The target is a DUF3343 domain-containing protein from Tissierellia.

Target sequence: MNKYIVFHSTSLVFKSEKIIKDRNIDYKIIPTPKIYDQVYCGVCICIDEGNYNRVKKLLNDNYIEHYTG

Starting antibody Fv, numbered sequentially along each chain: VH: QVKLVESGGGVVQPGRSLRLSCEASGFTSDVYTSHWVRQAPGKGLEWVAVIMGKQGVTYYADSVKGRFTISRDNSKNTVFMQMDSLRAEDTAVYYCHRIDFGLDDIFSYWGQGTLVTVSS VL: DIQMTQSPSTLSASVGDRVTITCRASQFIDDDLAWYQQKPGKAPKLLIYKASSLQSGVPSRFSGSGSETHFTLTISSLQPDDVATYYCQELHSTSFTFGQGTKVEIK

Modelled complex:
Amino acid sequence: MNKYIVFHSTSLVFKSEKIIKDRNIDYKIIPTPKIYDQVYCGVCICIDEGNYNRVKKLLNDNYIEHYTG
Amino acid sequence: QVKLVESGGGVVQPGRSLRLSCEASGFTSDVYTSHWVRQAPGKGLEWVAVIMGKQGVTYYADSVKGRFTISRDNSKNTVFMQMDSLRAEDTAVYYCHRIDFGLDDIFSYWGQGTLVTVSS
Amino acid sequence: DIQMTQSPSTLSASVGDRVTITCRASQFIDDDLAWYQQKPGKAPKLLIYKASSLQSGVPSRFSGSGSETHFTLTISSLQPDDVATYYCQELHSTSFTFGQGTKVEIK
Repeated sequence: MNKYIVFHSTSLVFKSEKIIKDRNIDYKIIPTPKIYDQVYCGVCICIDEGNYNRVKKLLNDNYIEHYTG
Repeated sequence: QVKLVESGGGVVQPGRSLRLSCEASGFTSDVYTSHWVRQAPGKGLEWVAVIMGKQGVTYYADSVKGRFTISRDNSKNTVFMQMDSLRAEDTAVYYCHRIDFGLDDIFSYWGQGTLVTVSS
Repeated sequence: DIQMTQSPSTLSASVGDRVTITCRASQFIDDDLAWYQQKPGKAPKLLIYKASSLQSGVPSRFSGSGSETHFTLTISSLQPDDVATYYCQELHSTSFTFGQGTKVEIK
């Protein structure tokens, strides 16, 4: 089951991509689901459920503001 | 050494097509996000298109949407832009541009540009 | 789409002068702003990212400031090598909009 992580800017998406990629965690960049794209950046990161908590911790440890849906 | 090289520019008539290529070399890791940026003679920079992530999500400037298509062949480290239904206002130098985001810094790489001239 | 407006369009100053260029976003972009320098016949070069972070190898006379919607690029003491056109770009949305540019000349 896939989880979405949404951000306020594309710069945060790309910074987050760097962190995730450097740890060899599988991810995708996808268009933000329309229910969320009114407030958040139009692209987001999609993570397998098994990696979700690890990614959330990595982003928190790096002070990257993010939101889950 | 990181290098981006554009090719495929030329002189064409309105309504015709061109395919631009941007070959990357010297990168030691996968960098998925690539942009096309154009500059009409004597004018400023205009962002045109982006391809993002390994899956290749794309976005376009309104001025080219529906006519231009950015794509990528990761096995050849090459980004393309197919330009259809070309117009005189598409005349410009086209740059490929990569921005690699890090934690504390970013790296910006530009090619030399390739000239596209659309005229009768 | 976010609009990016630079001012002035052209700036003429003497060697040693302090030069200030402004960039205004049509909506909030936090500090997601880059500044580029472009000399005639060459590709642009990144000077500043995240509004105020100076790129490695860029002279310390360049500085950036601002957040939200109003940003400035300052050259503390203009040098002949700084004759160029300067562009801001937002890295906040999926439109990645450039400002229209500011041409800096020595008078």

Every structure and binding outcome here comes from a model's prediction of the interface, and none has been measured.

## Candidate 1: heavy-chain G53I and V57T

We begin with heavy-chain G53I and V57T together, and predicted binding is much weaker. In the starting design, heavy-chain Gly53 grazes target Glu17 and Ile29, while heavy-chain Val57 rests against target Pro31. After the changes, the model cannot place the antibody reliably, and we cannot blame either one alone. The starting design remains the running best.

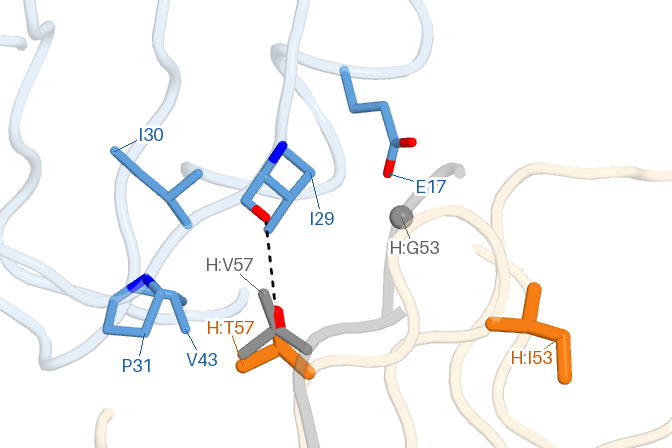
Heavy-chain G53I and V57T with target Glu17, Ile29, Ile30, Pro31 and Val43, showing old side chains in gray, new ones in orange and target residues in blue. Here and below, any dashes link polar atoms that lie close in one sampled model; the discussion ignores those that don't recur across predictions.

## Candidate 2: light-chain D32Y

With light-chain D32Y, computed binding goes down sharply. The aspartate hydrogen-bonds to target Ser9 and Ser11, whereas the tyrosine finds no lasting partner. The antibody shifts, and light-chain His92 loses its hydrogen bond to the backbone of target His8. Tyrosine may simply be too large to fit beside these small polar residues.

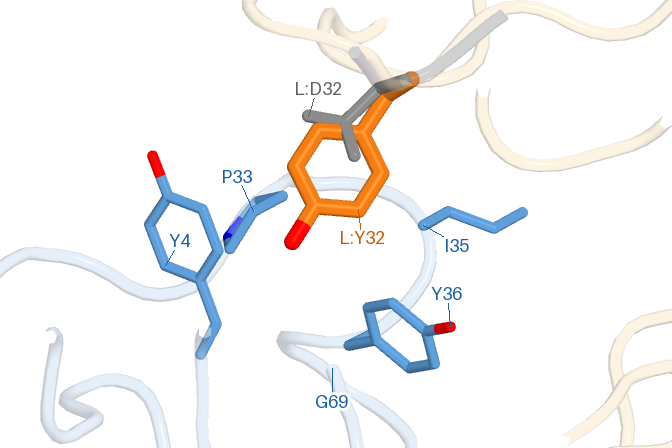
Light-chain D32Y, with the old binder laid onto the new pose, alongside target Tyr4, Pro33, Ile35, Tyr36 and Gly69.

## Candidate 3: light-chain H92T

Light-chain H92T is predicted to weaken binding greatly. The histidine lies against target Ser9 and hydrogen-bonds to the backbone of target His8, while its own backbone bonds to target Thr10. Threonine yields no trustworthy arrangement to inspect, but a shorter, branched side chain plausibly cannot reach what the ring reaches.

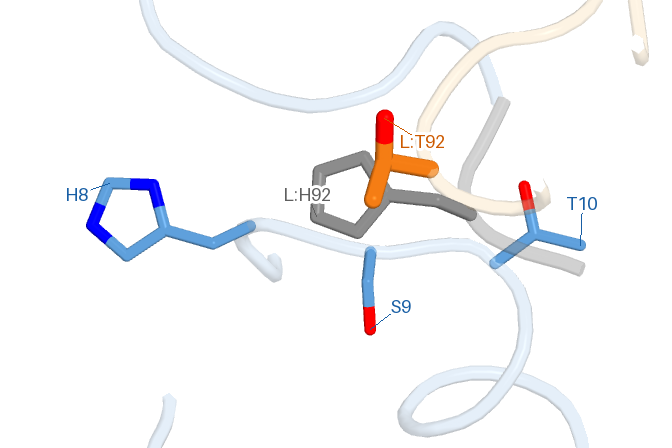
Light-chain H92T beside target His8, Ser9 and Thr10.

## Candidate 4: heavy-chain Y32G and Q55H

When heavy-chain Y32G and Q55H come together, the modelled interaction gets weaker. The new histidine settles against target Lys28, which the glutamine only brushes. Heavy-chain position 32 has little target contact either way, yet contacts disappear elsewhere, including the backbone hydrogen bond from heavy-chain Asp30 to target Lys21. Glycine may loosen that loop, though we cannot separate the two effects.

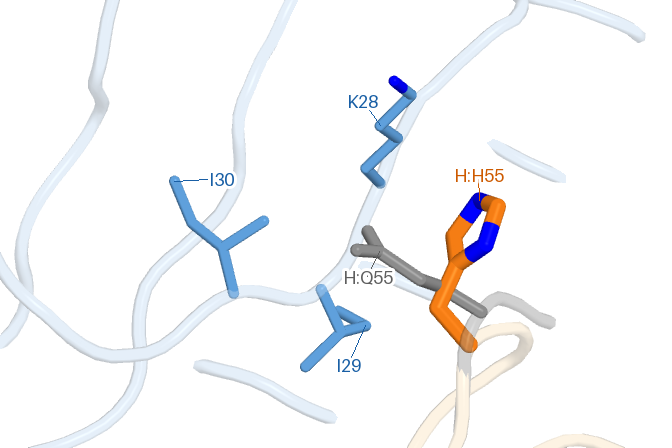
Heavy-chain Q55H with target Lys28, Ile29 and Ile30.

## Candidate 5: light-chain L91R

Next comes light-chain L91R, and predicted binding is far weaker. The leucine holds target Thr10 and Ser11 through its backbone. With arginine, the complex is too uncertain to read. Perhaps a long, charged side chain cannot be accommodated without moving that backbone. We still have the starting design as the running best.

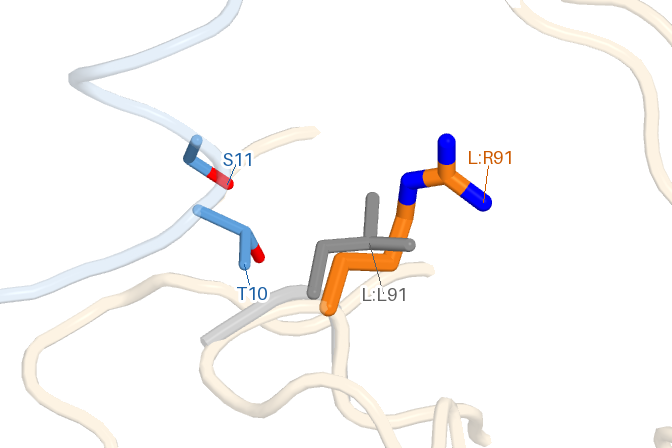
Light-chain L91R laid onto the earlier design's pose, with target Thr10 and Ser11.

## Candidate 6: heavy-chain Q55E

With heavy-chain Q55E, computed binding goes up. Glutamine only skims target Lys28, Ile29 and Ile30, while glutamate lies firmly against that lysine. The two side chains are nearly the same size, so a negative charge near a positive one is a reasonable explanation, although no salt bridge appears. This candidate becomes the running best.

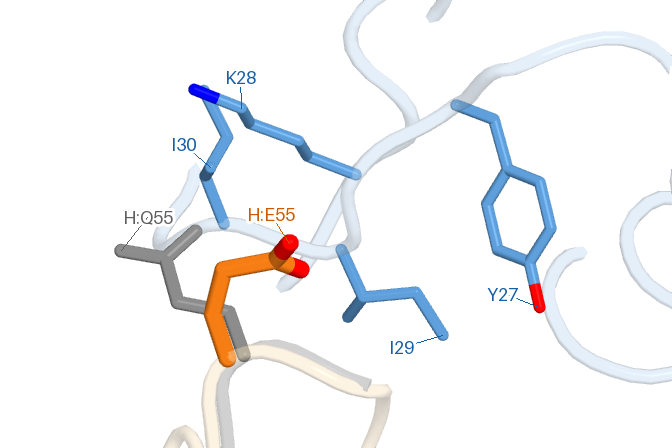
Heavy-chain Q55E alongside target Tyr27, Lys28, Ile29 and Ile30.

## Candidate 7: light-chain S93N

Light-chain S93N is predicted to weaken binding. Asparagine keeps the serine's backbone hydrogen bond to target Thr10, adds contact with target Cys41 and bonds to the backbone of target Gly42. These contacts do not explain the decline, and they remind us that an added hydrogen bond need not be a net gain. Serine stays.

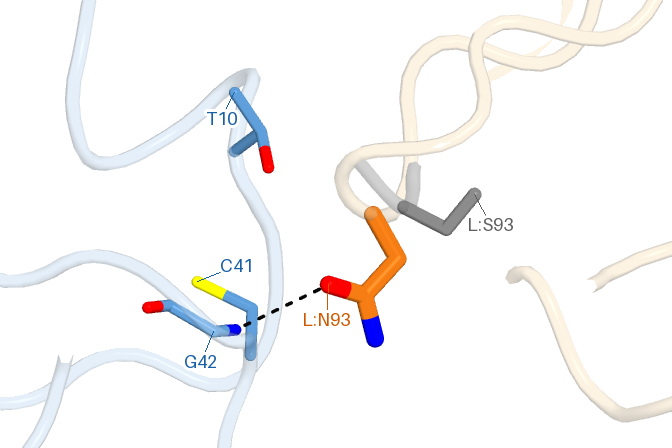
Light-chain S93N with target Thr10, Cys41 and Gly42.

## Candidate 8: light-chain L91F

The modelled interaction gets weaker with light-chain L91F. The backbone at this position still bonds to target Thr10 and to the backbone of target Ser11, but loses its bond to that serine's side chain. Heavy-chain Phe101 also loses contact with the same serine. The bulky ring probably disturbs the fit where both antibody chains meet the target.

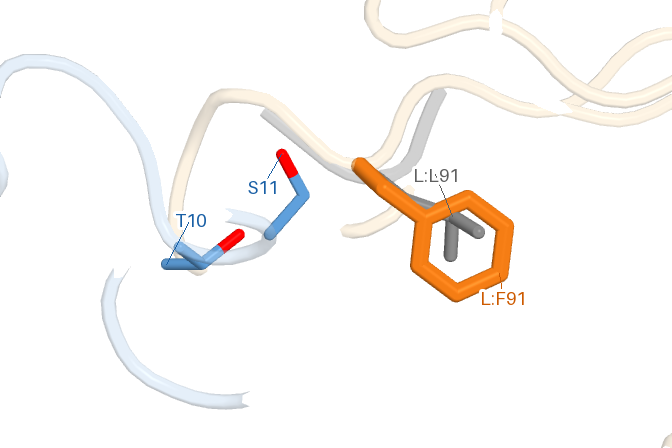
Light-chain L91F beside target Thr10 and Ser11.

## Candidate 9: heavy-chain G102T

Heavy-chain G102T leaves computed binding about the same. Like glycine, threonine makes only glancing contact with target Lys15 and Lys18, and neighbouring heavy-chain Leu103 loses its contact with target Ile19. The added side chain seems to offer nothing useful, and the running best keeps glycine.

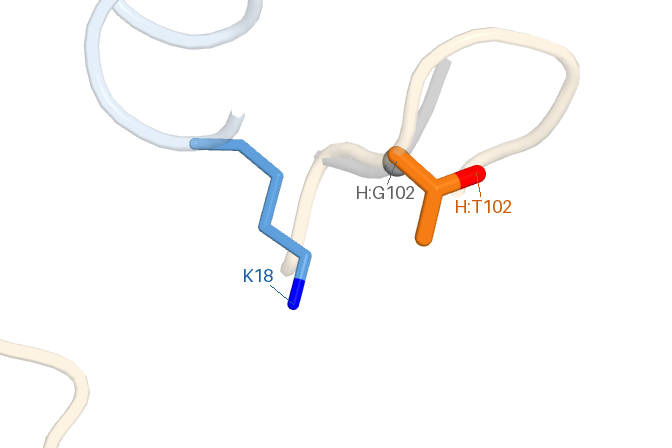
Heavy-chain G102T with target Lys18.

## Candidate 10: light-chain L91I

For light-chain L91I, predicted binding is weaker. Isoleucine presses against target Ser11, but that serine loses hydrogen bonding from its side chain to the residue's backbone, along with its bond to light-chain Asp32. At target Lys15, heavy-chain Phe101 gains contact while heavy-chain Leu103 loses a backbone bond. Since leucine and isoleucine differ only in branching, exact shape appears to matter here.

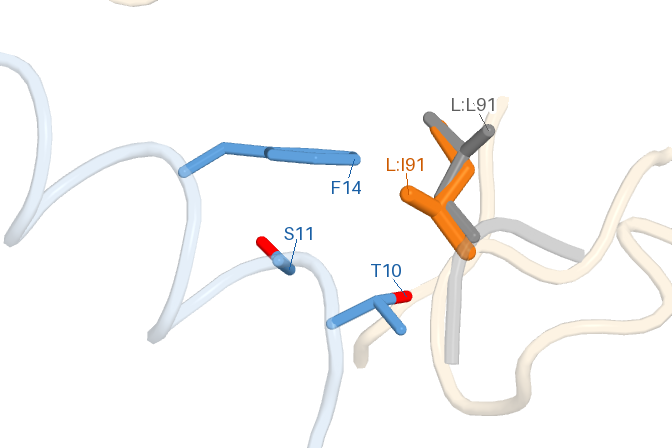
Light-chain L91I alongside target Thr10, Ser11 and Phe14.

## Candidate 11: heavy-chain V57N

Computed binding goes down steeply with heavy-chain V57N. Valine nestles against target Ile30 and Pro31, and asparagine trades those contacts for a hydrogen bond to the backbone of target Ile29. This patch seems to need a nonpolar partner. A polar amide must shed water to sit there, and the new bond may not repay that cost.

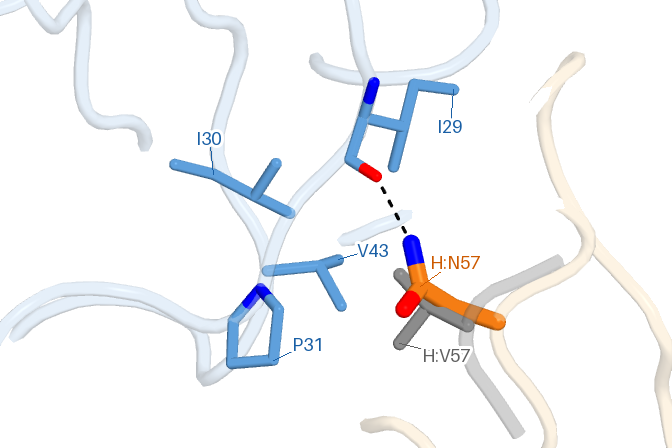
Heavy-chain V57N with target Ile29, Ile30, Pro31 and Val43.

## Candidate 12: heavy-chain G102W

With heavy-chain G102W, predicted binding is essentially unchanged. Tryptophan leans on target Lys18, which glycine scarcely reaches, but heavy-chain Leu103 again lets go of target Ile19. The gain and loss may cancel. The running best still carries only heavy-chain Q55E.

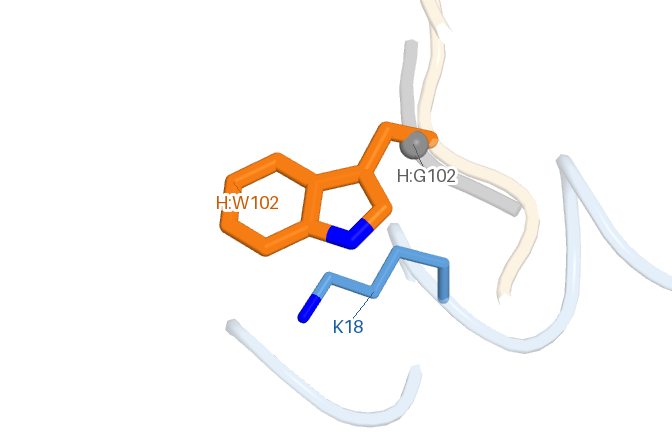
Heavy-chain G102W beside target Lys18.

## Candidate 13: heavy-chain S29D and F101Y

When heavy-chain S29D and F101Y come together, the modelled interaction gets stronger. The serine has no consistent target partner, whereas aspartate forms a salt bridge with target Lys21. Tyrosine keeps the phenylalanine's contacts with target Ser11 and Phe14, adds a hydrogen bond to that serine and reaches target Lys15. Either change could account for the gain, and both enter the running best.

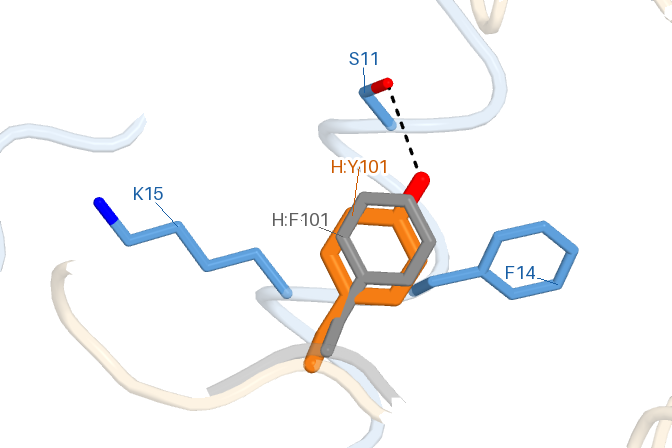
Heavy-chain F101Y with target Ser11, Phe14 and Lys15.

## Candidate 14: light-chain L91F

Light-chain L91F returns on this new background and is again predicted to weaken binding. Its backbone loses the same bond to target Ser11, and heavy-chain Tyr101 loses its hydrogen bond to that serine too. Heavy-chain Asp29 gains a salt bridge with target Lys18, apparently too little to compensate.

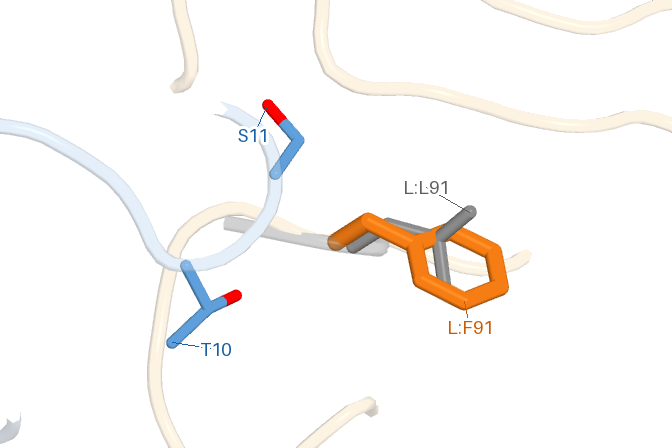
Light-chain L91F with target Thr10 and Ser11.

## Candidate 15: light-chain S93V

After light-chain S93V, computed binding goes down. The backbone hydrogen bond to target Thr10 fades to a faint contact, although heavy-chain Asp29 gains a salt bridge with target Lys18. Asparagine keeps that hydrogen bond and also fares worse, so the shared cause may be that this loop prefers a residue as small as serine.

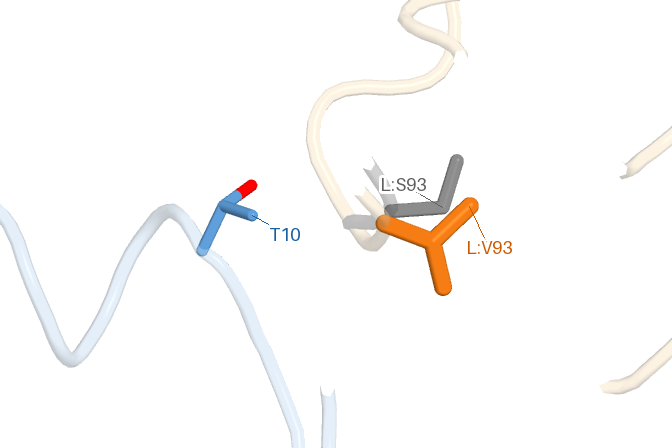
Light-chain S93V beside target Thr10.

## Candidate 16: heavy-chain S34D

Heavy-chain S34D is predicted to strengthen binding. Neither serine nor aspartate makes lasting contact with the target, so we look elsewhere. Heavy-chain Asp30 gains a salt bridge with target Lys18, and heavy-chain Val31 meets target Phe14. Meanwhile, heavy-chain Tyr59 loses contact with target Val43, as does heavy-chain Tyr101 with target Ser11. The effect is presumably indirect, perhaps a repositioning of the first heavy-chain binding loop. We carry this change forward.

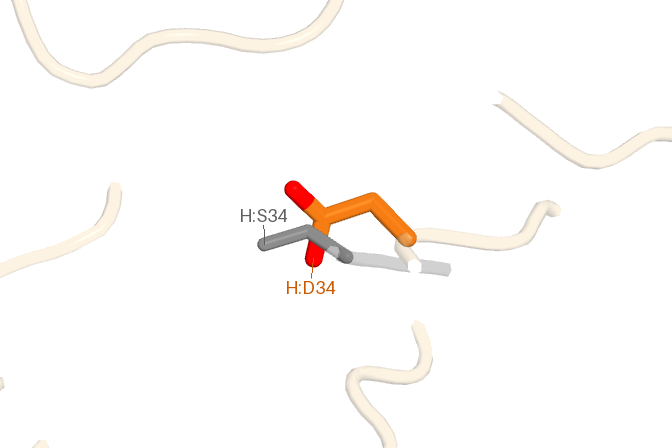
Heavy-chain S34D, with no target residue close enough to be drawn.

## Candidate 17: heavy-chain D29E and light-chain D32H

Pairing heavy-chain D29E with light-chain D32H leaves the modelled interaction about level. Glutamate gives up the salt bridge with target Lys21, and heavy-chain Asp30 sits less closely against target Lys18. Histidine replaces the aspartate's hydrogen bond to target Ser11 with one to target Ser9, and lies against both serines and target Leu12. The effects may offset each other, but neither is tested alone. The running best stands.

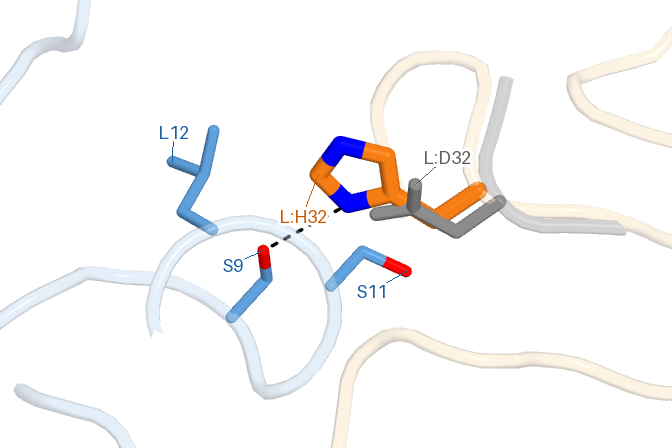
Light-chain D32H with target Ser9, Ser11 and Leu12.

## What the predictions favor

The overall best is candidate 16, with heavy-chain S29D, S34D, Q55E and F101Y and an unchanged light chain. Its predicted binding is far stronger than the starting design's, and its interface is modelled with confidence.

Final sequence: VH: QVKLVESGGGVVQPGRSLRLSCEASGFTDDVYTDHWVRQAPGKGLEWVAVIMGKEGVTYYADSVKGRFTISRDNSKNTVFMQMDSLRAEDTAVYYCHRIDYGLDDIFSYWGQGTLVTVSS VL: DIQMTQSPSTLSASVGDRVTITCRASQFIDDDLAWYQQKPGKAPKLLIYKASSLQSGVPSRFSGSGSETHFTLTISSLQPDDVATYYCQELHSTSFTFGQGTKVEIK

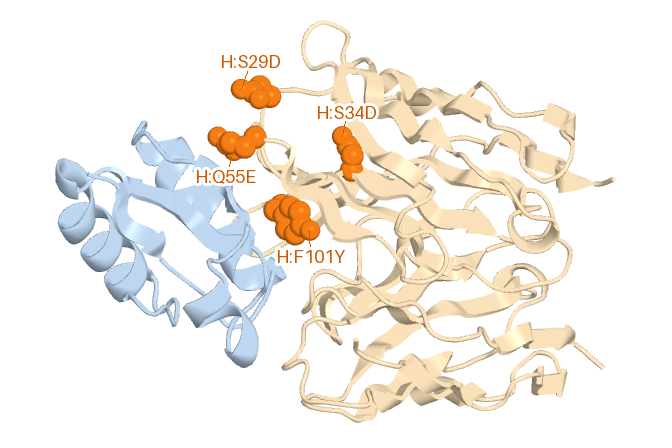
The whole final complex, with the target in pale blue, the binder in pale orange and side chains that differ from the start as orange spheres.

The predictions favor acidic side chains facing the target's lysines. Heavy-chain Asp29, Asp30 and Asp104 form salt bridges with target Lys21, Lys18 and Lys15, respectively, and heavy-chain Glu55 lies against target Lys28. Aspartate is also favored at heavy-chain position 34, away from direct contact.

They favor nonpolar and aromatic cover for the hydrophobic patches. Heavy-chain Val31, Thr33, Met52 and Tyr101 surround target Phe14, while heavy-chain Val57 covers target Ile29, Ile30 and Pro31.

Along target His8 to Ser11, they favor precise hydrogen bonding from light-chain Leu91 and His92, with a small serine at light-chain position 93 and aspartate, or possibly histidine, at light-chain position 32.

Extra bulk at heavy-chain position 102 brings no computed gain. The predictions argue against a polar residue at heavy-chain position 57, tyrosine at light-chain position 32, and reshaping light-chain positions 91 to 93, even by a step as small as leucine to isoleucine.